Target, methylated-DNA--[protein]-cysteine S-methyltransferase from Corynebacterium: MSLLHGSTLAFCDTPLGTLRIVGTDNAVSRILFPHEALPDFPDLPDSPVTPPALQSSTAVDACVQQLREYFAGQRTSFDLALAPEESSGFQARVREELTRVGFGQRLTYSQLAGLAGNPRATRAAGSACARNPLPIVVPCHRIIRSDGTLGNYRGGSAAKTFLLGLEAQRS

Starting minibinder: MRVRIEVEGIDEERRRRIERRVVEVLRELGYDPEDFEIYRIKREDGRKSVVLYHRERGYLTLDFYPWRP

In silico complex, binder last:
């Protein structure tokens, strides 16, 4: 992931702990759970800069506000400018389908794989979920195993249980 | 360390906590804190931000949002 001039790293306290949100003034690119390492930064620009007037990071602020509303039970969908690192092929199709899994709804990994164009690619759908750079907002927590167990989750089992429980209480 | 936090809000213990957290962030990101000049900015909504300027490479802004249920 590349940090451009004017990048913001926000620390957002939530019931899951302090989330970290990476973005610019135009879009959010990554959300990290408390236990996750920050991504490697590419080199910053080569030349020195004097302290400029800071640009507003309206995309990151909107993400923070909407996450607060979601955790407070006041929001069920997100309306955010997102610019995750590029993905292609099946992984990109899985992530697109993830955005359509609604609040309080659940799909299995095989159902997600089918929606993404290859019903036999259940393990690849799981990998795409595990690599989702924008958890919660792109709702990979809503994907479970066919036997009803939760499966792995980037934020850990407790976080997935929490998110699904929050959404069940409000559905 | 060349970290200088503005005197605004003169509580020394609070200043030290912010400095430690900045150092932790820089080391987690793989940077040497000695390569940065550090500024504290008060945002329009009263929120405080830390701007980390690298002498040769540019800047990164850290924003802190406490939980408000």
């Amino acid at each position: 992931m590349s940090l451009l001039h004017g990048s913001t790293l926000a620390f957002c306290d939530t019931p899951l702990g302090t989330l970290r949100i990476v973005g610019t003034d135009n879009a959010v690119s990554r959300i990290l759970f408390p236990h996750e390492a920050l991504p490697d930064f590419p080199d910053l620009p080569d030349s020195p800069v004097t302290p400029p007037a800071l640009q507003s990071s309206t995309a990151v602020d909107a993400c923070v506000q909407q996450l607060r509303e979601y955790f407070a039970g006041q929001r069920t969908s997100f309306d955010l400018a997102l610019a995750p690192e590029e993905s292609s092929g099946f992984q990109a199709r899985v992530r697109e389908e993830l955005t359509r899994v609604g609040f309080g709804q659940r799909l299995t990994y095989s159902q997600l794989a089918g929606l993404a164009g290859n019903p036999r690619a259940t393990r690849a759908a799981g990998s795409a979920c595990a690599r989702n750079p924008l958890p919660i907002v792109v709702p990979c927590h809503r994907i479970i195993r066919s036997d009803g167990t939760l499966g792995n989750y980037r934020g850990g089992s407790a976080a997935k249980t929490f998110l699904l429980g929050l959404e069940a209480q409000r559905s | 360390m060349r970290v200088r936090i503005e005197v605004e809000g003169i509580d020394e213990e609070r200043r030290r906590r912010i400095e430690r957290r900045v150092v932790e962030v820089l080391r987690e990101l793989g940077y040497d804190p000695e390569d940065f000049e550090i500024y504290r900015i008060k945002r329009e909504d009263g929120r405080k931000s830390v701007v980390l300027y690298h002498r040769e490479r540019g800047y990164l802004t850290l924003d802190f949002y406490p939980w408000r249920p």

All structures and binding outcomes here were computed, and none was measured experimentally.

## Variant 1

The Tyr53→Met + Asp63→Glu + Pro66→Met variant was predicted to bind about as well as the starting sequence, which remained the working design. Met53 gained packing against target Pro51, and Met66 rested against target Arg68 where proline had made a backbone hydrogen bond. Glu63 kept both the backbone pairing with target Leu9 and Phe11 and a negative charge near target Asp61. Binder Arg57 lost its salt bridge to target Asp43, perhaps offsetting the new packing.

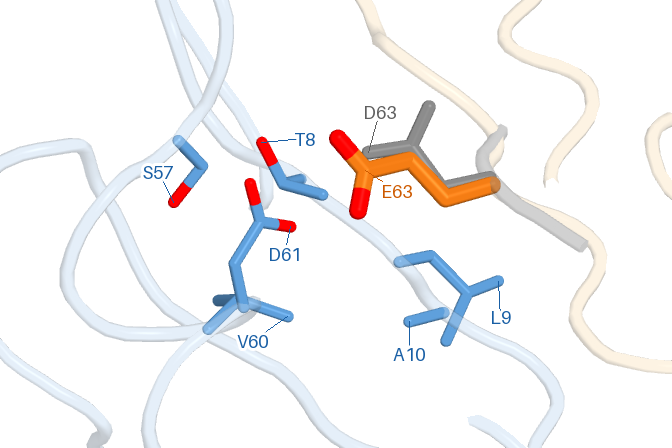
Asp63→Glu near target Thr8, Ala10 and Asp61, with the old side chain gray, the new one orange and target residues blue. Only one of the repeated predictions is pictured each time, with dashes for its possible hydrogen bonds; the description keeps to bonds found in a majority of the models.

## Variant 2

The computed outcome of Glu28→Lys + Leu62→Met + Tyr65→Glu was a large loss of binding, with no reliable placement on the target. Binder Glu28 had formed a salt bridge with target Arg20, and Tyr65 had hydrogen-bonded to target Asp61. Both replacements would put like charges together, a plausible cause.

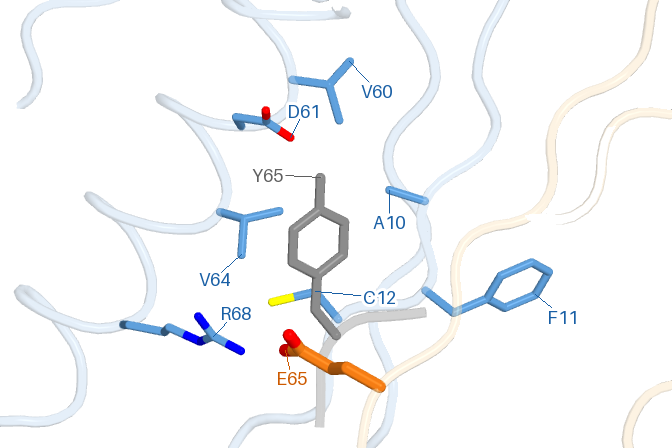
Tyr65→Glu, overlaid on the earlier pose, near target Phe11, Asp61 and Val64.

## Variant 3

Glu28→Ser + Leu29→Asn + Leu60→Val likely made the binder looser than the working design, and its position became uncertain. The original side chains had together covered target Leu3, Leu38 and Phe41. Smaller or more polar replacements probably covered this greasy patch less well, and serine could not keep the salt bridge to target Arg20.

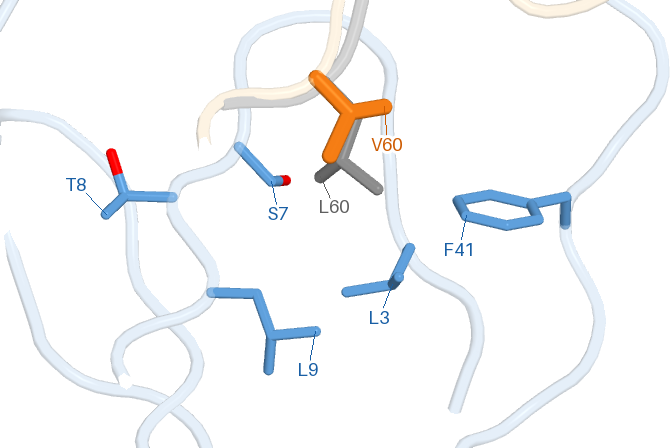
Leu60→Val beside target Leu3, Ser7 and Phe41.

## Variant 4

Following Tyr53→Thr + Arg57→Asn + Arg68→Tyr, the binder was predicted to bind much more weakly, and no dependable complex emerged. Binder Tyr53 had made no lasting contact, and binder Arg68 had sat near the target's own Arg68. Removing the charge that paired binder Arg57 with target Asp43 may have mattered, although variant 1 had tolerated losing that bridge.

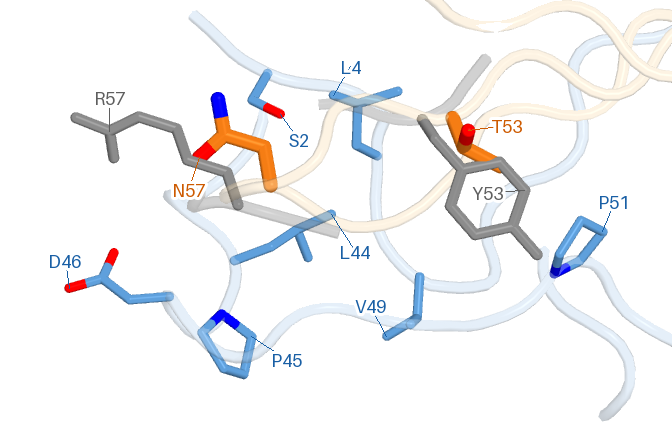
Arg57→Asn + Tyr53→Thr near target Leu44, Val49 and Pro51.

## Variant 5

The Tyr31→Phe + Tyr59→Trp + Asp63→Lys variant was expected to bind far more tightly, and it became the working design. Phe31 lay against target Phe41, as tyrosine had. Tyr59 had touched target His5 and Pro52, whereas the larger Trp59 spread across target Thr50, Pro51 and Pro52 and hydrogen-bonded to the target backbone at Gly6, Pro48 and Thr50. Lys63 kept the strand pairing and turned a like-charge approach to target Asp61 into a salt bridge. Because the mutations came together, none could be credited individually.

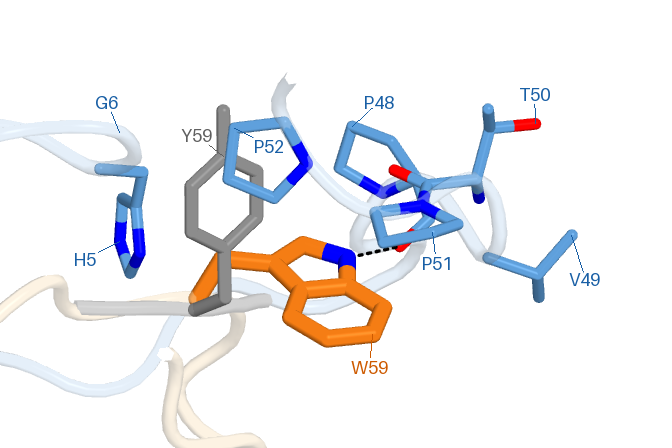
Tyr59→Trp among target Gly6, Pro48, Thr50, Pro51 and Pro52.

## Variant 6

The modelled outcome of Arg57→Tyr + Leu62→Ile + Arg68→Pro was a loss of binding. Tyr57 leaned on target Phe41 and Leu44 but gave up the salt bridge to target Asp43. Ile62 touched target Phe11 instead of Leu9, and Pro68 made no persistent contact. The new packing apparently did not repay what was lost.

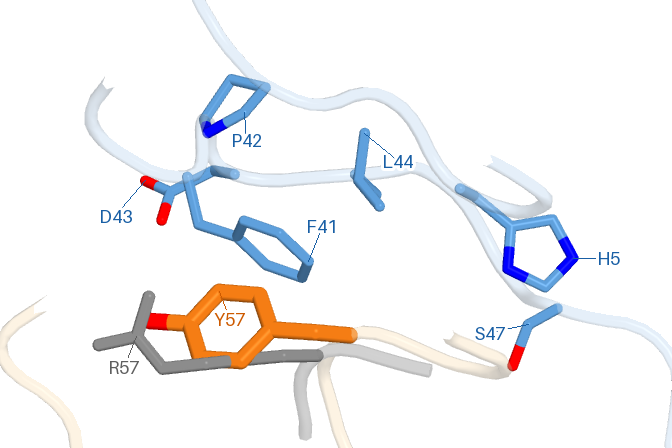
Arg57→Tyr beside target Phe41, Asp43 and Leu44.

## Variant 7

Tyr39→Phe + Arg57→Leu + Gly58→Val likely produced a far looser binder, which could not be placed with confidence. Tyr39 had touched target Pro51, a contact phenylalanine might preserve. Leu57, however, could not pair with the charge of target Asp43, and a branched side chain at binder position 58 may have crowded target His5 and Phe41, which glycine had only grazed.

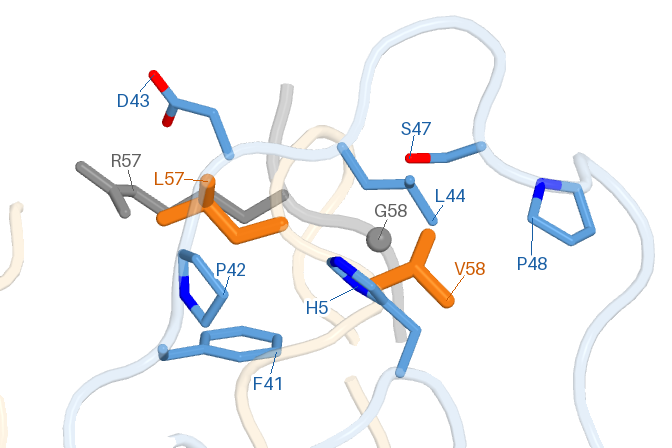
Arg57→Leu + Gly58→Val, overlaid on the earlier pose, near target His5, Phe41 and Asp43.

## Variant 8

Following Arg40→Glu + Leu62→Asn + Pro66→Ala, predicted binding was much weaker and the binding mode was unresolved. The original residues had contacted target Leu54, Leu9 and Arg68, respectively. A polar asparagine probably suited the hydrophobic target Leu9 poorly, though the charge reversal at binder position 40 could also have contributed.

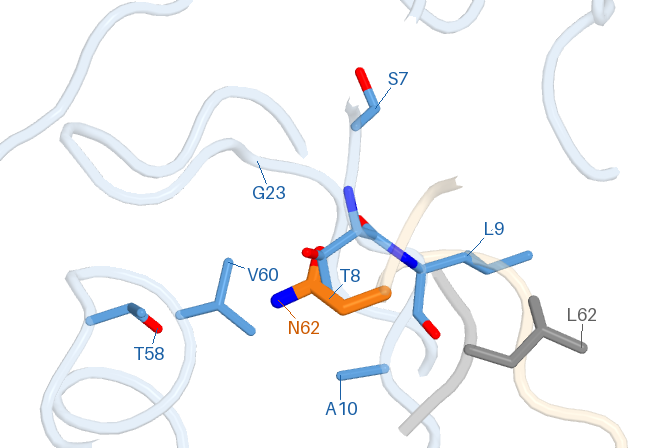
Leu62→Asn, overlaid on the earlier pose, beside target Thr8, Leu9 and Ala10.

## Variant 9

The Arg47→Ala + Tyr65→Lys + Arg68→Gln variant was predicted to bind far less tightly than the working design, with no trustworthy structure to inspect. Binder Arg47 and Tyr65 had both engaged target Asp61, and the tyrosine ring had covered target Ala10 and Val64. Removing both probably undermined this end of the interface.

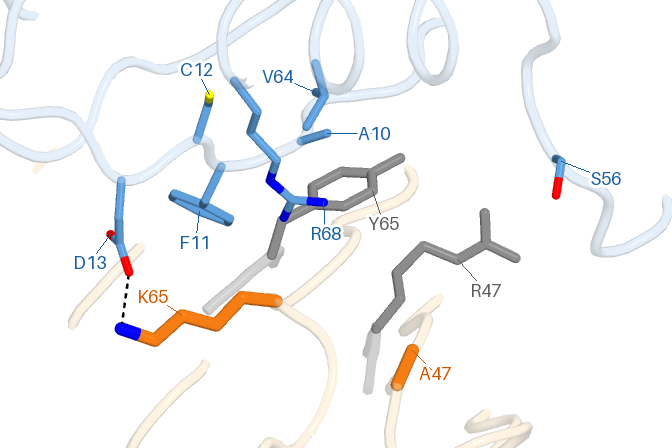
Tyr65→Lys + Arg47→Ala near target Ala10, Phe11 and Val64.

## Variant 10

The computed result of Arg47→Val + Arg57→Met + Leu62→Pro was a large loss of binding, without a settled pose. The arginines had formed salt bridges with target Asp61 and Asp43. Proline, which lacks a backbone NH, may also have distorted the binder strand that paired with the target.

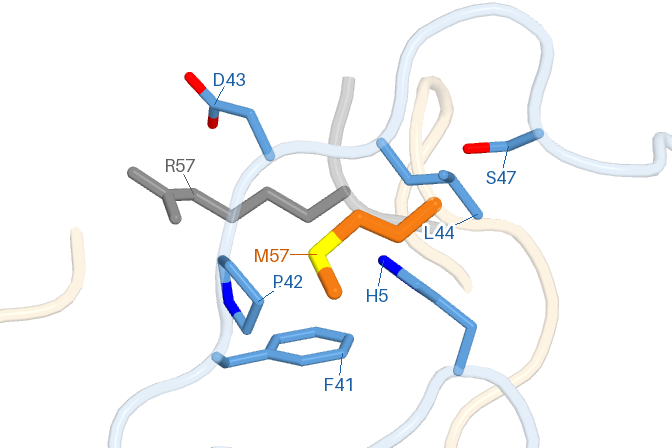
Arg57→Met, overlaid on the earlier pose, near target Phe41 and Asp43.

## Variant 11

Leu29→Val + Lys42→Glu + Leu60→Gln was expected to make the binder much looser, and its placement was unreliable. The replaced residues had rested against target Leu38, Leu54 and Phe41, respectively. Shorter or more polar side chains were presumably poorer partners for these hydrophobic residues.

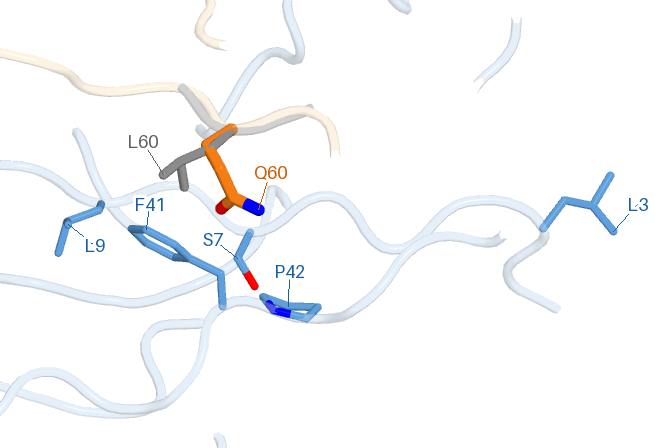
Leu60→Gln near target Leu3, Leu9 and Phe41.

## Variant 12

Following Arg14→Glu + Trp59→Tyr + Lys63→Asp, the binder was predicted to bind more strongly, and this became the working design. Positions 59 and 63 thus returned to their starting residues, while Phe31 stayed. Tyr59 lost tryptophan's hydrogen bonds to target Pro48 and Thr50 but nestled against target His5 and Val49 through Pro52. Asp63 exchanged the salt bridge with target Asp61 for a hydrogen bond to target Ser56. Binder Ser49 also bonded to that serine, and binder Arg40 to the backbone of target Leu54.

These polar contacts may have helped. Binder position 14, in the helix, had no stable target contact before or after, so contacts did not explain any part it played.

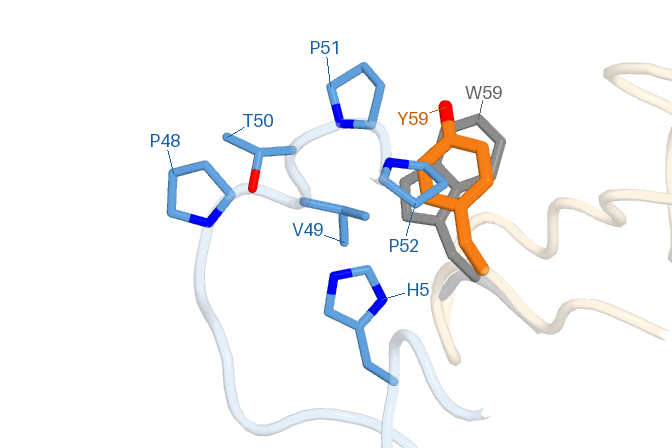
Trp59→Tyr among target His5, Val49, Thr50, Pro51 and Pro52.

## Variant 13

The Arg21→Lys + Asp63→Tyr + Pro66→Arg variant was expected to bind far less tightly than the new working design. Tyr63 preserved the strand pairing, but neither it nor binder Ser49 bonded to target Ser56, and binder Arg40 lost its bond to target Leu54. The bulky ring may have disrupted this polar cluster. Lys21 lost only a glancing contact with target Phe11, and Arg66 kept the backbone bond to target Arg68.

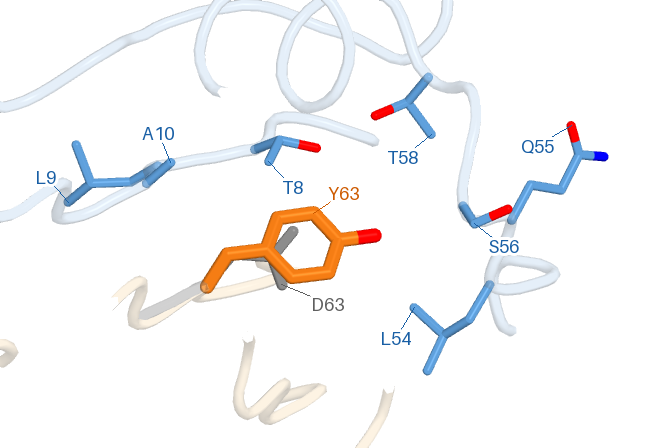
Asp63→Tyr near target Thr8, Ala10, Leu54 and Ser56.

## Variant 14

The modelled outcome of Asp63→Trp + Tyr65→His + Arg68→Ser was a steep loss of binding, with no convincing complex. Tryptophan was possibly too large for the space beside target Ser56, and histidine may have failed to match tyrosine's reach to target Asp61 or its packing against target Val64.

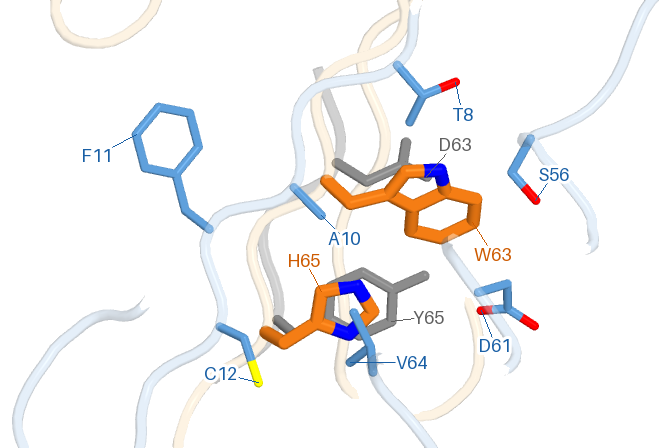
Tyr65→His + Asp63→Trp near target Ala10, Ser56, Asp61 and Val64.

## Variant 15

Arg47→Gln + Leu62→Phe + Pro66→Leu likely left the binder far looser, and its orientation was uncertain. Glutamine could not keep the salt bridge to target Asp61, and phenylalanine may have been too bulky against target Leu9. Pro66 had bonded to target Arg68 through its backbone, but variant 1 suggested that proline was replaceable.

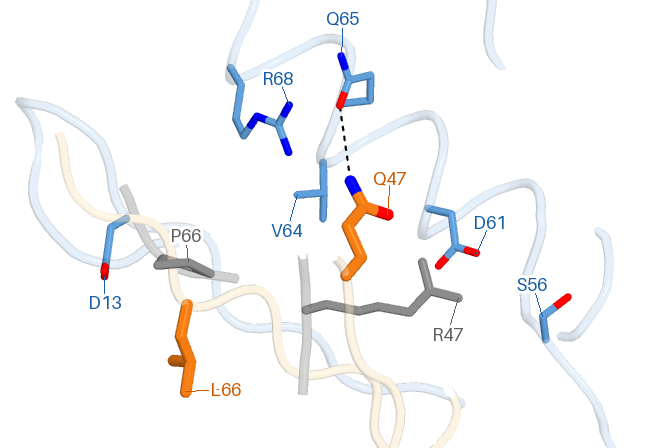
Arg47→Gln + Pro66→Leu near target Asp61, Val64 and Arg68.

## Variant 16

Following Tyr59→Trp + Asp63→Lys + Trp67→Gly, computed binding was weaker. Trp59 occupied much the same site as tyrosine, and Lys63 regained the bridge to target Asp61, but the hydrogen bonds to target Ser56 and Leu54 disappeared. Gly67 offered only a backbone bond to target Asp13, where tryptophan had covered target Asp13, Thr14 and Pro15, and binder Tyr65 lost its own backbone bond to that aspartate. Either set of losses could have been responsible.

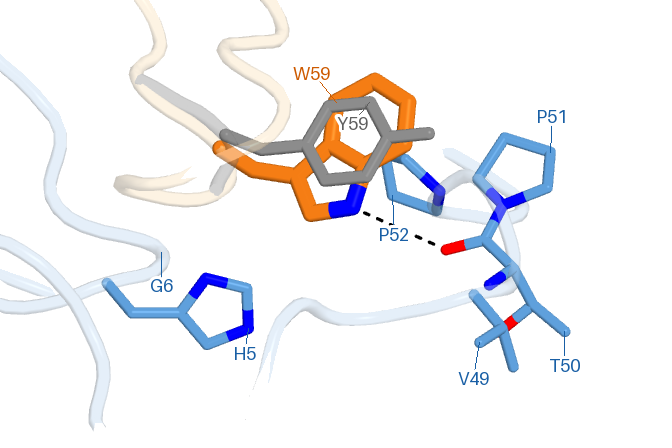
Tyr59→Trp beside target His5, Thr50, Pro51 and Pro52.

## Variant 17

The Leu29→Met + Phe31→Leu + Ile41→Arg variant was predicted to bind much less tightly. Met29 left target Leu38 for Leu4 and Phe41, while Leu31 lost the aromatic contact with target Phe41 and merely brushed Leu4. Binder Phe36 also came away from that ring. Binder Arg41, at a previously unengaged position, took over from Arg40 against target Leu54 without its hydrogen bond. Both rearrangements were plausible costs.

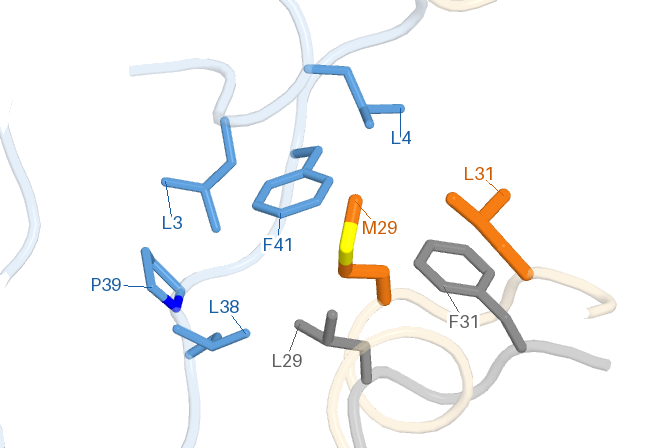
Leu29→Met + Phe31→Leu near target Leu4, Leu38 and Phe41.

## Variant 18

The expected outcome of Arg55→Leu + Tyr65→Arg + Arg68→Leu was a large loss of binding, and no well-defined pose was found. Binder Arg55 had only skimmed target Val49, and binder Arg68 had faced a like charge. Arg65 was the likelier problem, since it removed a well-packed ring and would bring positive charge near target Arg68.

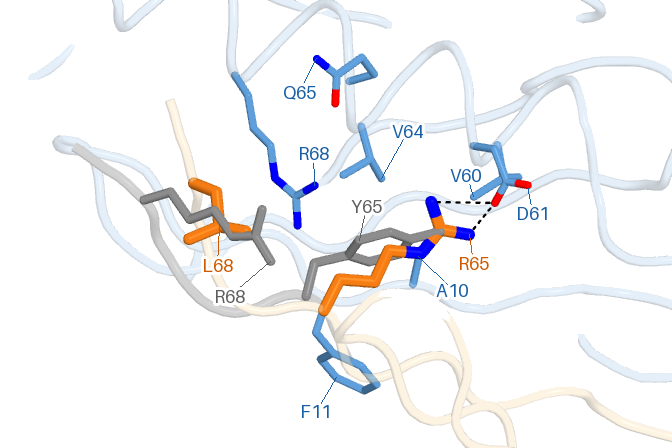
Tyr65→Arg + Arg68→Leu near target Asp61, Val64 and Arg68.

## Variant 19

Arg57→Glu + Leu60→Ile + Asp63→Tyr was predicted to give a far looser binder, with no reliable binding geometry. Glu57 would face the like-charged target Asp43, and isoleucine might fit target Leu3 and Phe41 differently from leucine. Tyr63 had already accompanied the loss of bonds to target Ser56 in variant 13.

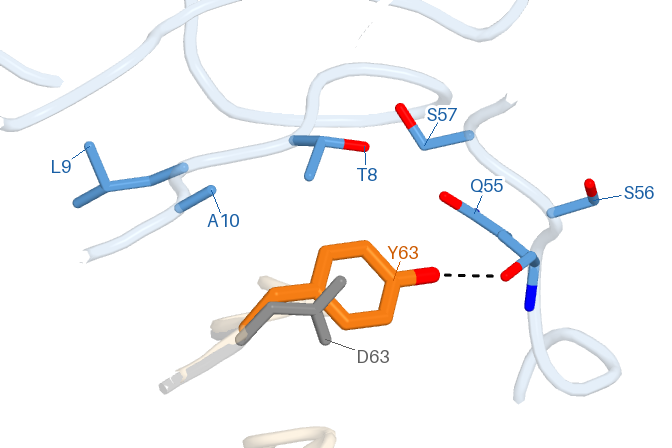
Asp63→Tyr beside target Thr8, Ala10 and Ser56.

## Final design

Variant 12 was the best design overall: MRVRIEVEGIDEEERRRIERRVVEVLRELGFDPEDFEIYRIKREDGRKSVVLYHRERGYLTLDFYPWRP

It was predicted to bind far more tightly than the start, yet differed only by Arg14→Glu + Tyr31→Phe. Neither mutation was tested alone, and their direct contacts did not explain the gain: Phe31 touched the same target residue as tyrosine had, and Glu14 had no regular partner on the target.

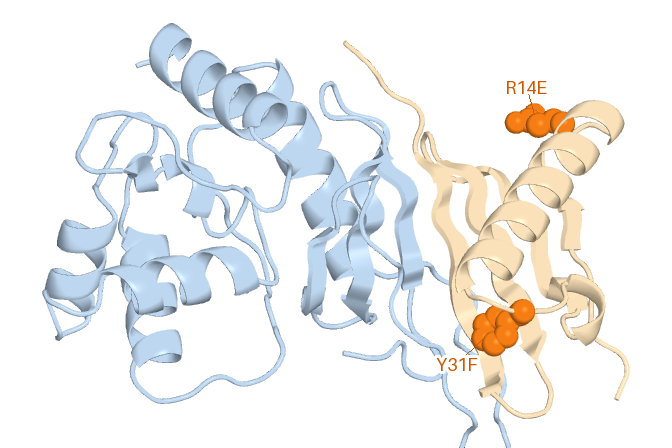
The final complex, with the target pale blue, the binder pale orange and the Arg14→Glu + Tyr31→Phe side chains as orange spheres.

## What the predictions favored

The predictions favored a binder strand, residues 59 to 65, paired through its backbone with target Gly6 to Asp13. Side-chain preferences were inferred from grouped mutations. They pointed to an aromatic residue at binder position 59 against target Pro51 and Pro52, leucines at 60 and 62 against target Phe41 and Leu9, and tyrosine at 65 reaching target Val64 and Asp61. Binder position 63 accommodated Asp, Glu or Lys, with Asp bonding to target Ser56 in the best design.

Around the strand, the favored design set hydrophobic Leu29, Phe31 and Phe36 over target Leu38 and Phe41, and Trp67 over target Pro15. Binder Glu28, Arg47 and Arg57 complemented target Arg20, Asp61 and Asp43. The changes to avoid, judging by predicted binding, were removing or reversing those charges, replacing the interface leucines or Tyr65, stripping the rings from positions 31 or 67, and putting a bulky aromatic residue at 63.